The target is S-adenosyl-L-homocysteine hydrolase from Sphingobium.

Target sequence: MKIRGVLAAAAVTMSLAGMSSQAIAATCWAQNAVEAAQVRGFETMLMVATLRCQIKGVDLSGDYNAFVRSKRAVLTGVNDELRAKFVGQGLKGNAALDAYDRFVTSIANSYGSGIGAPSCGEFKTILDGANAAPASRSALLALALEVGSDPVRQSDRCAGARIALAN

Starting nanobody, numbered sequentially along the chain: QVQLVESGGGSVQAGGSLRLSCAASGVIFGILSMGWFRQAPGKQREFVAAIIFSDGATYYADSVKGRFTITRDNAKNTMYLQMDSLKPEDTAVYYCNAKRMDEDGELYNYWGQGTQVTVSS

Predicted starting complex, target first:
Amino acid sequence: MKIRGVLAAAAVTMSLAGMSSQAIAATCWAQNAVEAAQVRGFETMLMVATLRCQIKGVDLSGDYNAFVRSKRAVLTGVNDELRAKFVGQGLKGNAALDAYDRFVTSIANSYGSGIGAPSCGEFKTILDGANAAPASRSALLALALEVGSDPVRQSDRCAGARIALAN
Amino acid sequence: QVQLVESGGGSVQAGGSLRLSCAASGVIFGILSMGWFRQAPGKQREFVAAIIFSDGATYYADSVKGRFTITRDNAKNTMYLQMDSLKPEDTAVYYCNAKRMDEDGELYNYWGQGTQVTVSS
């Protein structure tokens, strides 16, 4: 389906008006959507790292494409769950797709700085592990958590989805 | 398919300047980055400069930092390489590159035909 990962540097319209917003019933992130975002963030981290390593003369696009191909059913399901989160907010059609695209773009931009990024050798190791992992949601989620993919703020999560990890 | 058309190469004396252009056409939706590589006779192709489309970040090889500037005209999907203070060591064929993500999420490289830059002492 239409996954247009055009990484336009969209000026984020500040959602400061949301500070006064009433609780819209489906605005918090349920656990399944948080997990979908964590896996999507992992896929996006791999994509951005592949682009950055090519700049340094290390082209891992073939390995990245192998990962996408071998995990396609899982990644499609994860992306569908993530898009469904935005439909659940009452967005319809293009508005829901636009919100999803802005969310994924924000993840890509967070990795684009390169600060704290693994070396291309370290990235190759991560990508090899991703390719070797089972094609399952739980395996990709474990990898996502291992690399710290956690794009949904704790404060944005529904109460049951806030992790009791030592904070 | 992405087509990349390079222009602006030529000959210049050391200390001079050139400006390379690369225009992207065809299926330009999904381009994530554009950049320049160069290949001197008998040497491997090497990275020169790149610009990331999402945030405009630029990267340069150490050998060209401070002398070369990569810029992008967002409206025309055209990338430029301003090359100042040119040295004979900059003599090479310069290749434009674009990395595009297709609708299935796969990444592909596209290359121009190359443009010759010759810097005489």

All structures and effects on binding described here are computed predictions, not measurements.

If the binder acquires G30→T in CDR1, the complex is predicted to be less stable. G30 has no consistent contact with the target, and the threonine variant yields no reliable binding pose. The contacts do not explain the loss, though the loop may need glycine's flexibility. The starting design is kept.

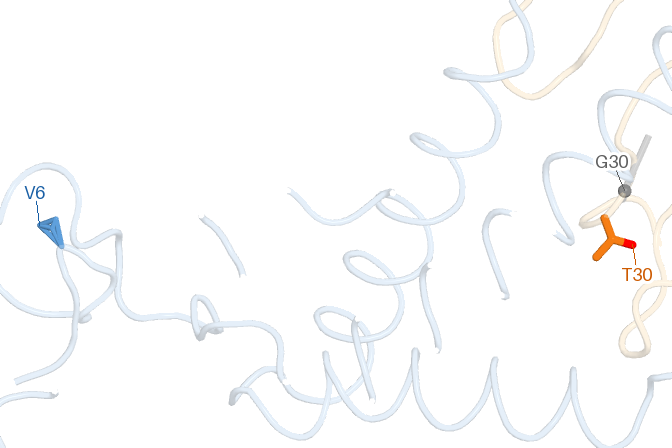
Binder mutation G30→T near target V6, with the old side chain in gray, the new one in orange and target residues in blue. Throughout, dashed lines are the polar contacts of just the one model drawn; the text follows the consensus of the predictions, so the two can differ.

Swapping in L32→Q, also in CDR1, is expected to give a stronger binder. The leucine lies against target M47 and L51, whereas the glutamine retains only L51. Meanwhile, binder I52 in CDR2 gains packing against target L51 and I55, so the benefit may come from better seating of that neighboring loop. This becomes the best design so far.

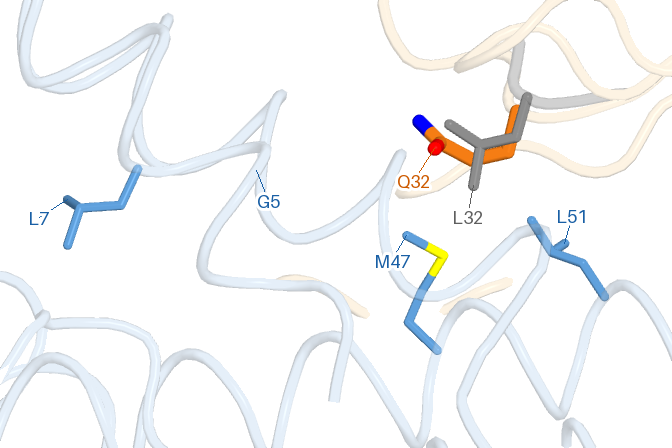
Binder mutation L32→Q with target G5, L7, M47 and L51.

For D55→A in CDR2, predicted binding is higher. The aspartate only grazes target N109 and G112, while the alanine packs against G112. A small, neutral side chain probably approaches this helix more easily than a carboxylate that has no charged partner. The mutation is carried forward alongside Q32.

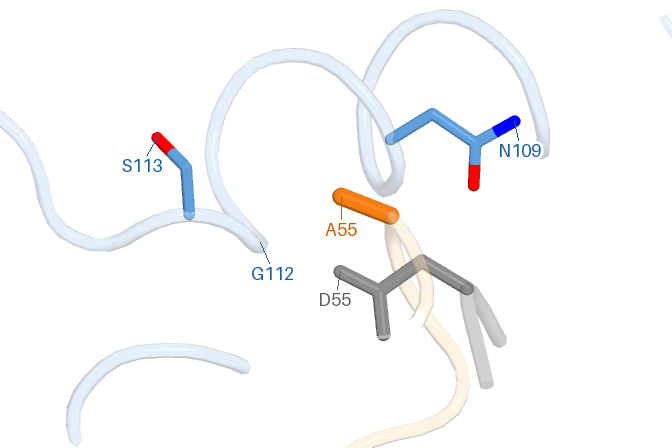
Binder mutation D55→A with target N109, G112 and S113.

In CDR3, L107→I is predicted to be very harmful to binding. The leucine nestles among target M47, T50, L51 and Y64, and its backbone hydrogen-bonds to N65. Isoleucine keeps M47, Y64 and the backbone bond but loses T50 and L51, and the binder shifts. Binder E106 picks up target V68, but binder K99 loses its salt bridge to target D59 and hydrogen bond to S61, and binder D104 loses its backbone bond to target R72. Branching next to the backbone apparently fits this pocket poorly, even with size and hydrophobicity unchanged.

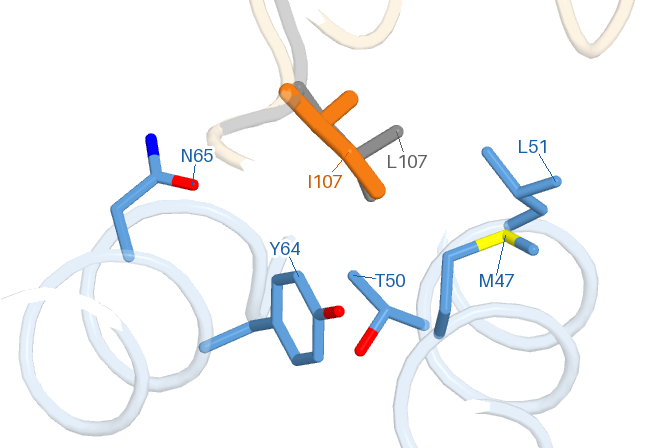
Binder mutation L107→I with target M47, T50, L51, Y64 and N65.

For I52→V in CDR2, the prediction is worse binding. The isoleucine rests on target L51, R52 and I55, whereas valine only brushes L51 and I55. One carbon shorter, it seems unable to reach this largely hydrophobic surface fully. I52 stays.

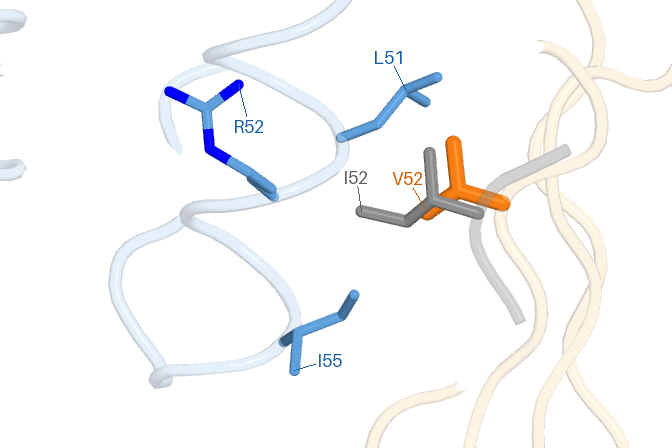
Binder mutation I52→V with target L51, R52 and I55.

The I52→F variant also looks, in the model, like a worse binder than the best design so far. Phenylalanine touches the same target residues as isoleucine, but its neighbors lose packing: binder A50 with target I55, binder A55 with target G112, and binder Y59 with target R52. The ring may hold the rest of CDR2 away, suggesting that this position can be overfilled as well as underfilled.

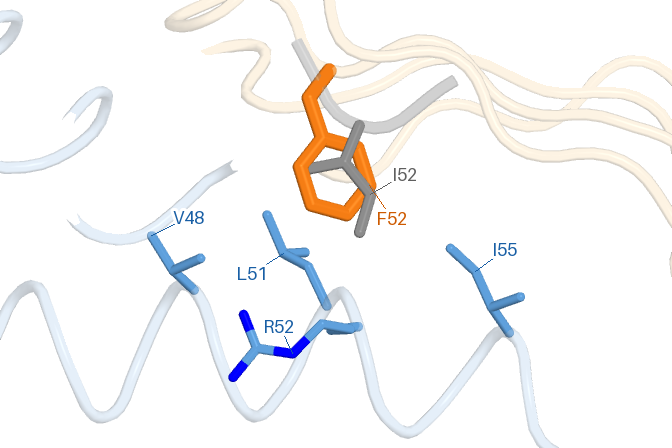
Binder mutation I52→F with target V48, L51, R52 and I55.

With L107→F, the modelled complex is much less stable. The ring preserves leucine's contacts with target M47, T50, L51, Y64 and N65, but the binder moves. Packing present in the best design so far disappears between binder Q32 and target M47, binder S54 and target A108, and binder E106 and target R69. The pocket seems to admit the larger residue only at a cost to all three loops. L107 is retained.

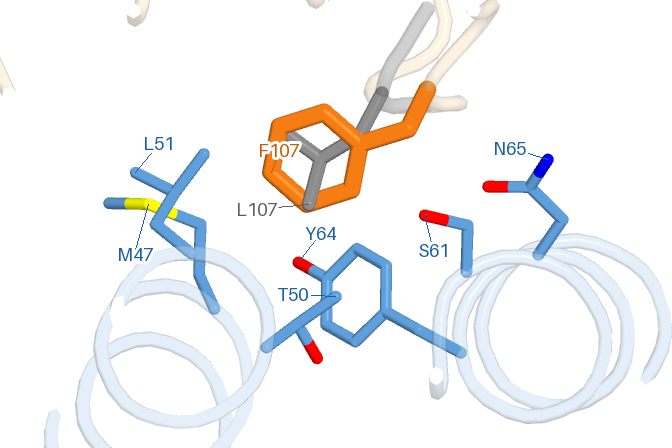
Binder mutation L107→F with target M47, T50, L51, S61, Y64 and N65.

Introducing M101→E and L107→H together is expected to leave a far weaker binder. Both original CDR3 residues pack against target M47, with L107 also filling the adjoining pocket, and the double mutant has no dependable pose. Replacing hydrophobic side chains with charged or polar ones plausibly undermines this patch, but the two effects cannot be separated. Neither mutation is kept.

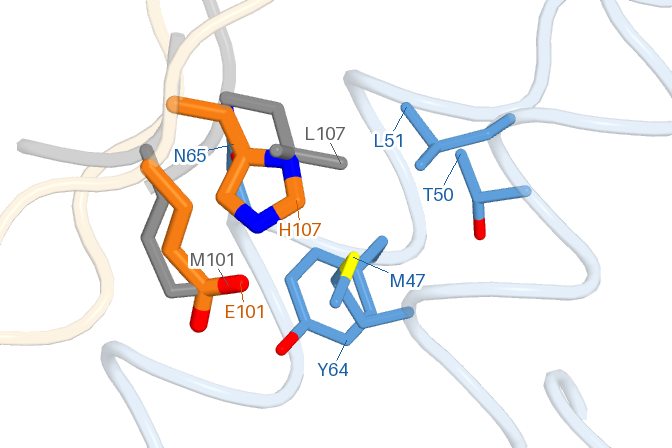
Binder mutations M101→E and L107→H, overlaid on the earlier design's pose, with target M47, T50, L51, Y64 and N65.

For L107→Y, computed binding is much lower. Leucine's well-defined seat among target M47, T50, L51 and Y64 gives way to a complex that cannot be placed with confidence. Tyrosine adds a hydroxyl to a ring that already appears too bulky, which probably compounds the mismatch.

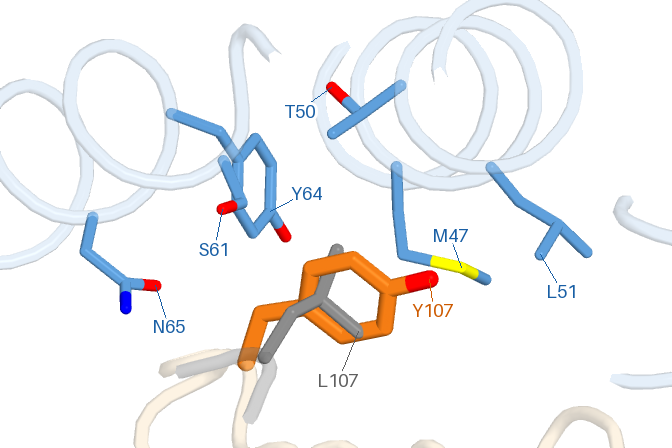
Binder mutation L107→Y with target M47, T50, L51, S61, Y64 and N65.

In CDR2, S54→D is predicted to be detrimental. The serine sits against target A108, while the aspartate touches T105 instead. Binder S33 gains target L51, but binder I52 loses target R52 and I55, and binder A55 loses target G112. The larger, charged group appears to disturb how the loop lies on the target, and the mutation is dropped.

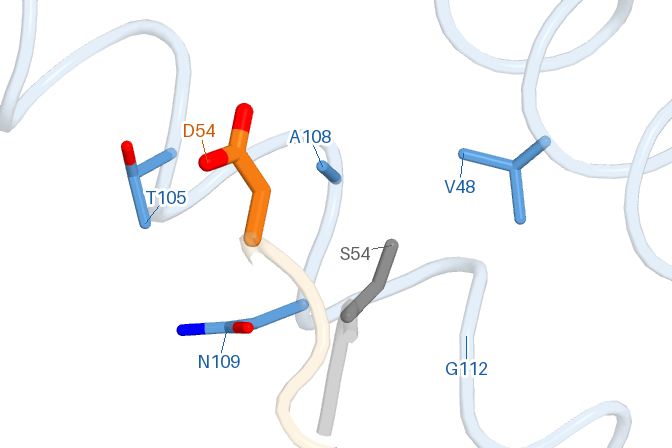
Binder mutation S54→D with target V48, T105, A108, N109 and G112.

The forecast for L107→E is far worse binding. No credible pose remains to replace leucine's contacts with target M47, T50, L51, Y64 and N65. Burying a carboxylate in this mostly nonpolar pocket is likely to be costly. Together, the substitutions at this position suggest that both leucine's shape and its hydrophobicity matter.

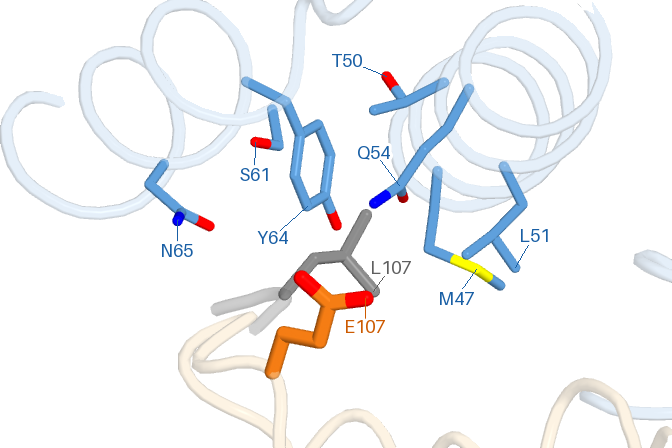
Binder mutation L107→E with target M47, T50, L51, Q54, S61, Y64 and N65.

The S54→A variant is modelled as a better binder than the best design so far. Alanine packs against target A108 just as serine does, so the contacts alone do not account for the gain. A methyl group may suit this nonpolar spot better than a hydroxyl, consistent with the result for aspartate. A54 joins Q32 and A55 in the best design so far.

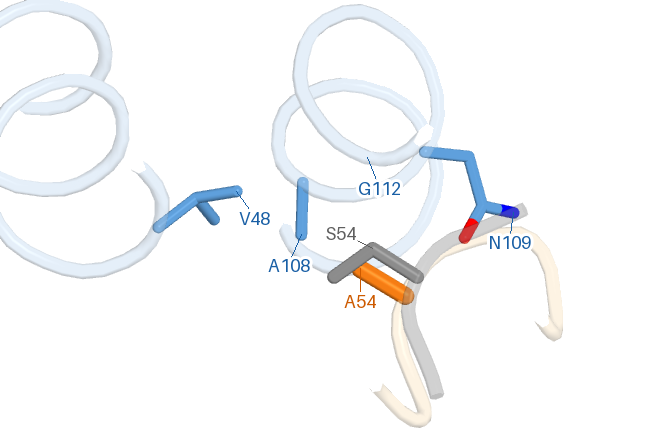
Binder mutation S54→A with target V48, A108, N109 and G112.

If the binder acquires Y59→F in CDR2, the complex is expected to be about as stable as before. The tyrosine packs against target R52 and I55 and hydrogen-bonds to the backbone of G112 and S113. Phenylalanine gives up that bonding, keeps the packing and also rests on S113. The ring therefore seems more important than the hydroxyl. With no clear gain, Y59 stays.

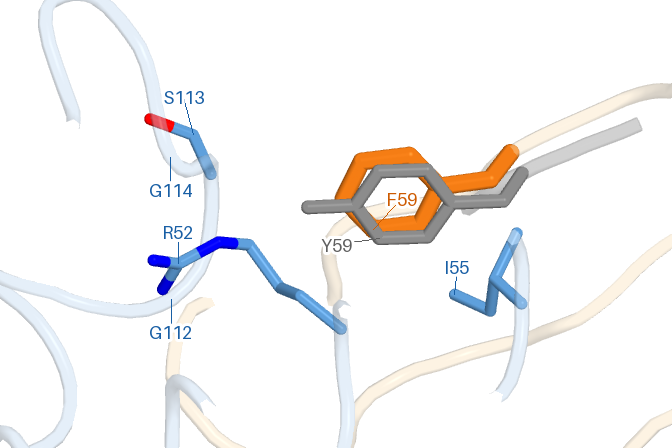
Binder mutation Y59→F with target R52, I55, G112, S113 and G114.

Swapping in I52→L in CDR2 and Y108→H in CDR3 gives a weaker predicted binder. Leucine keeps target L51 and reaches G112 but loses isoleucine's contacts with R52 and I55. Binder Y108 hydrogen-bonds to target R69, whereas histidine finds no lasting partner. The pose also changes, and binder K99 loses its hydrogen bonds to target Q54 and S61. Either mutation could be responsible, and neither is carried forward.

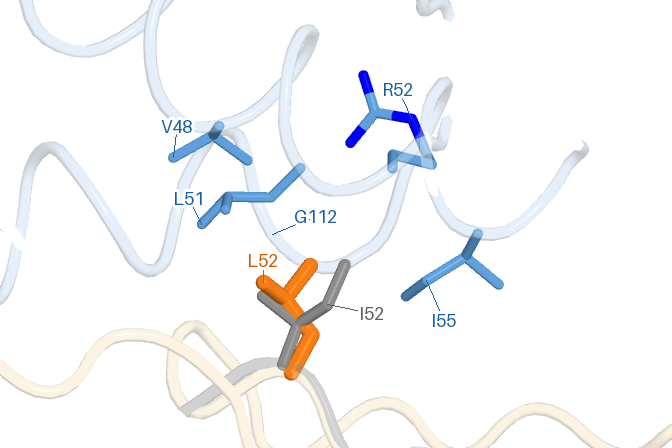
Binder mutation I52→L with target V48, L51, R52, I55 and G112.

For D104→E in CDR3, predicted binding is essentially steady. The aspartate packs against target R72 and hydrogen-bonds to it through the backbone. The longer glutamate keeps the backbone bond and forms a salt bridge with R72. That added charge pairing seems to be worth little, perhaps because binder E106 already engages this arginine. The best design so far is unchanged.

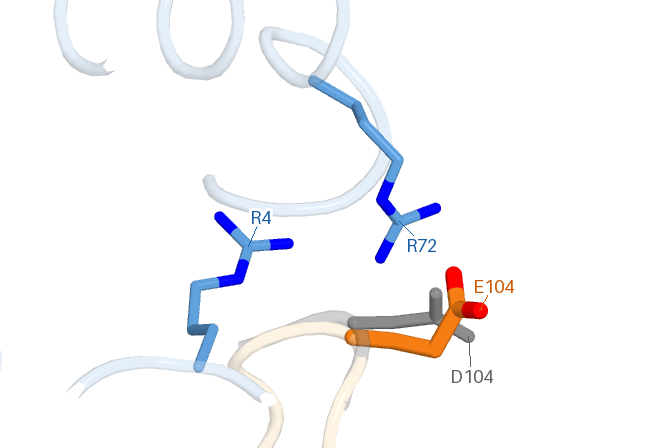
Binder mutation D104→E with target R4 and R72.

Together, the CDR3 mutations K99→V and D104→G are predicted to benefit binding. The lysine packs against target L51 and Q54, hydrogen-bonds to Q54 and S61, and forms a salt bridge with D59; valine keeps only the L51 packing. Glycine at 104 loses the packing on target R72 but preserves the backbone bond. CDR2 also rearranges: binder A54 moves from target A108 to M47, binder A55 gains target V48, and the backbone bond to target N109 passes from binder A55 to G56. Binder Q32 loses target M47. Closer CDR2 packing may outweigh the lost polar contacts, but neither mutation can be credited alone. Both are kept.

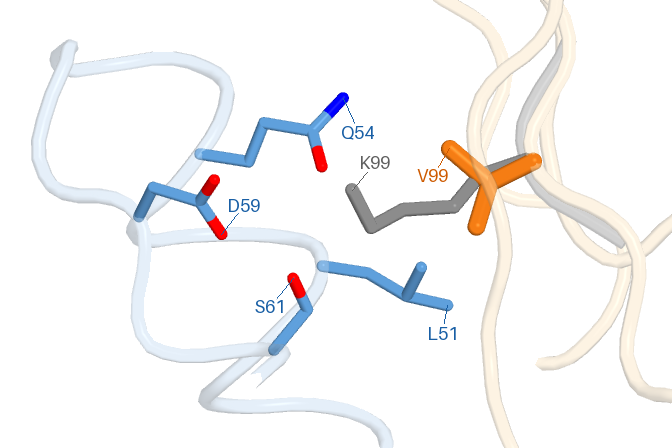
Binder mutation K99→V with target L51, Q54, D59 and S61.

This last design is the best overall, combining L32→Q, S54→A, D55→A, K99→V and D104→G. It is predicted to bind far better than the starting nanobody, with a confidently modelled interface.

Final sequence: QVQLVESGGGSVQAGGSLRLSCAASGVIFGIQSMGWFRQAPGKQREFVAAIIFAAGATYYADSVKGRFTITRDNAKNTMYLQMDSLKPEDTAVYYCNAVRMDEGGELYNYWGQGTQVTVSS

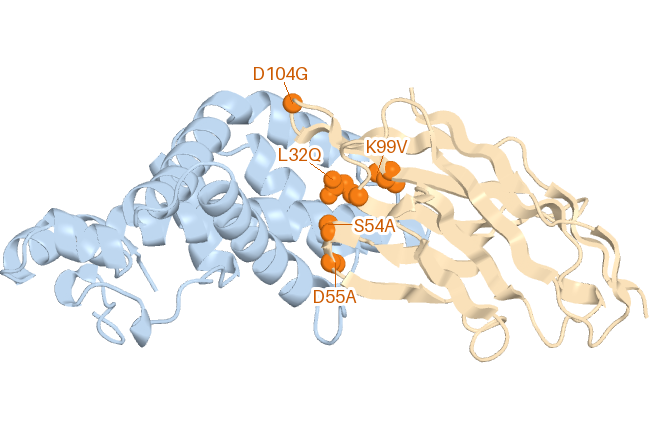
The whole final complex, with the target in pale blue, the binder in pale orange and side chains that differ from the start as orange spheres.

The predictions favor a binder that closely fits the hydrophobic helical face formed by target M47, V48, L51 and I55. Binder position 107 is the most demanding of those tested, calling for leucine against target M47, T50 and Y64, with its backbone bonded to N65. Binder position 52 does best with isoleucine across target L51, R52 and I55, and positions 54 and 55 with small, nonpolar alanines. An aromatic ring at binder position 59, either tyrosine or phenylalanine, covers target R52 and I55. Binder F47, A50, V99 and M101 complete the nonpolar surface, while glutamine is preferred to leucine at 32, possibly for an indirect reason.

Around this core, binder E106 pairs with target R69 and R72, binder N109 hydrogen-bonds to target Q54, and the backbones of binder G56 and G104 bond to target N109 and R72, respectively. Not every charge pair appears necessary: an extra salt bridge from binder position 104 brings no predicted gain, and that from K99 can be given up when V99 and G104 arrive together. The predictions argue against β-branched, aromatic or charged replacements at binder position 107, a smaller or bulkier residue at 52, aspartate at 54 or 55, and threonine in place of G30.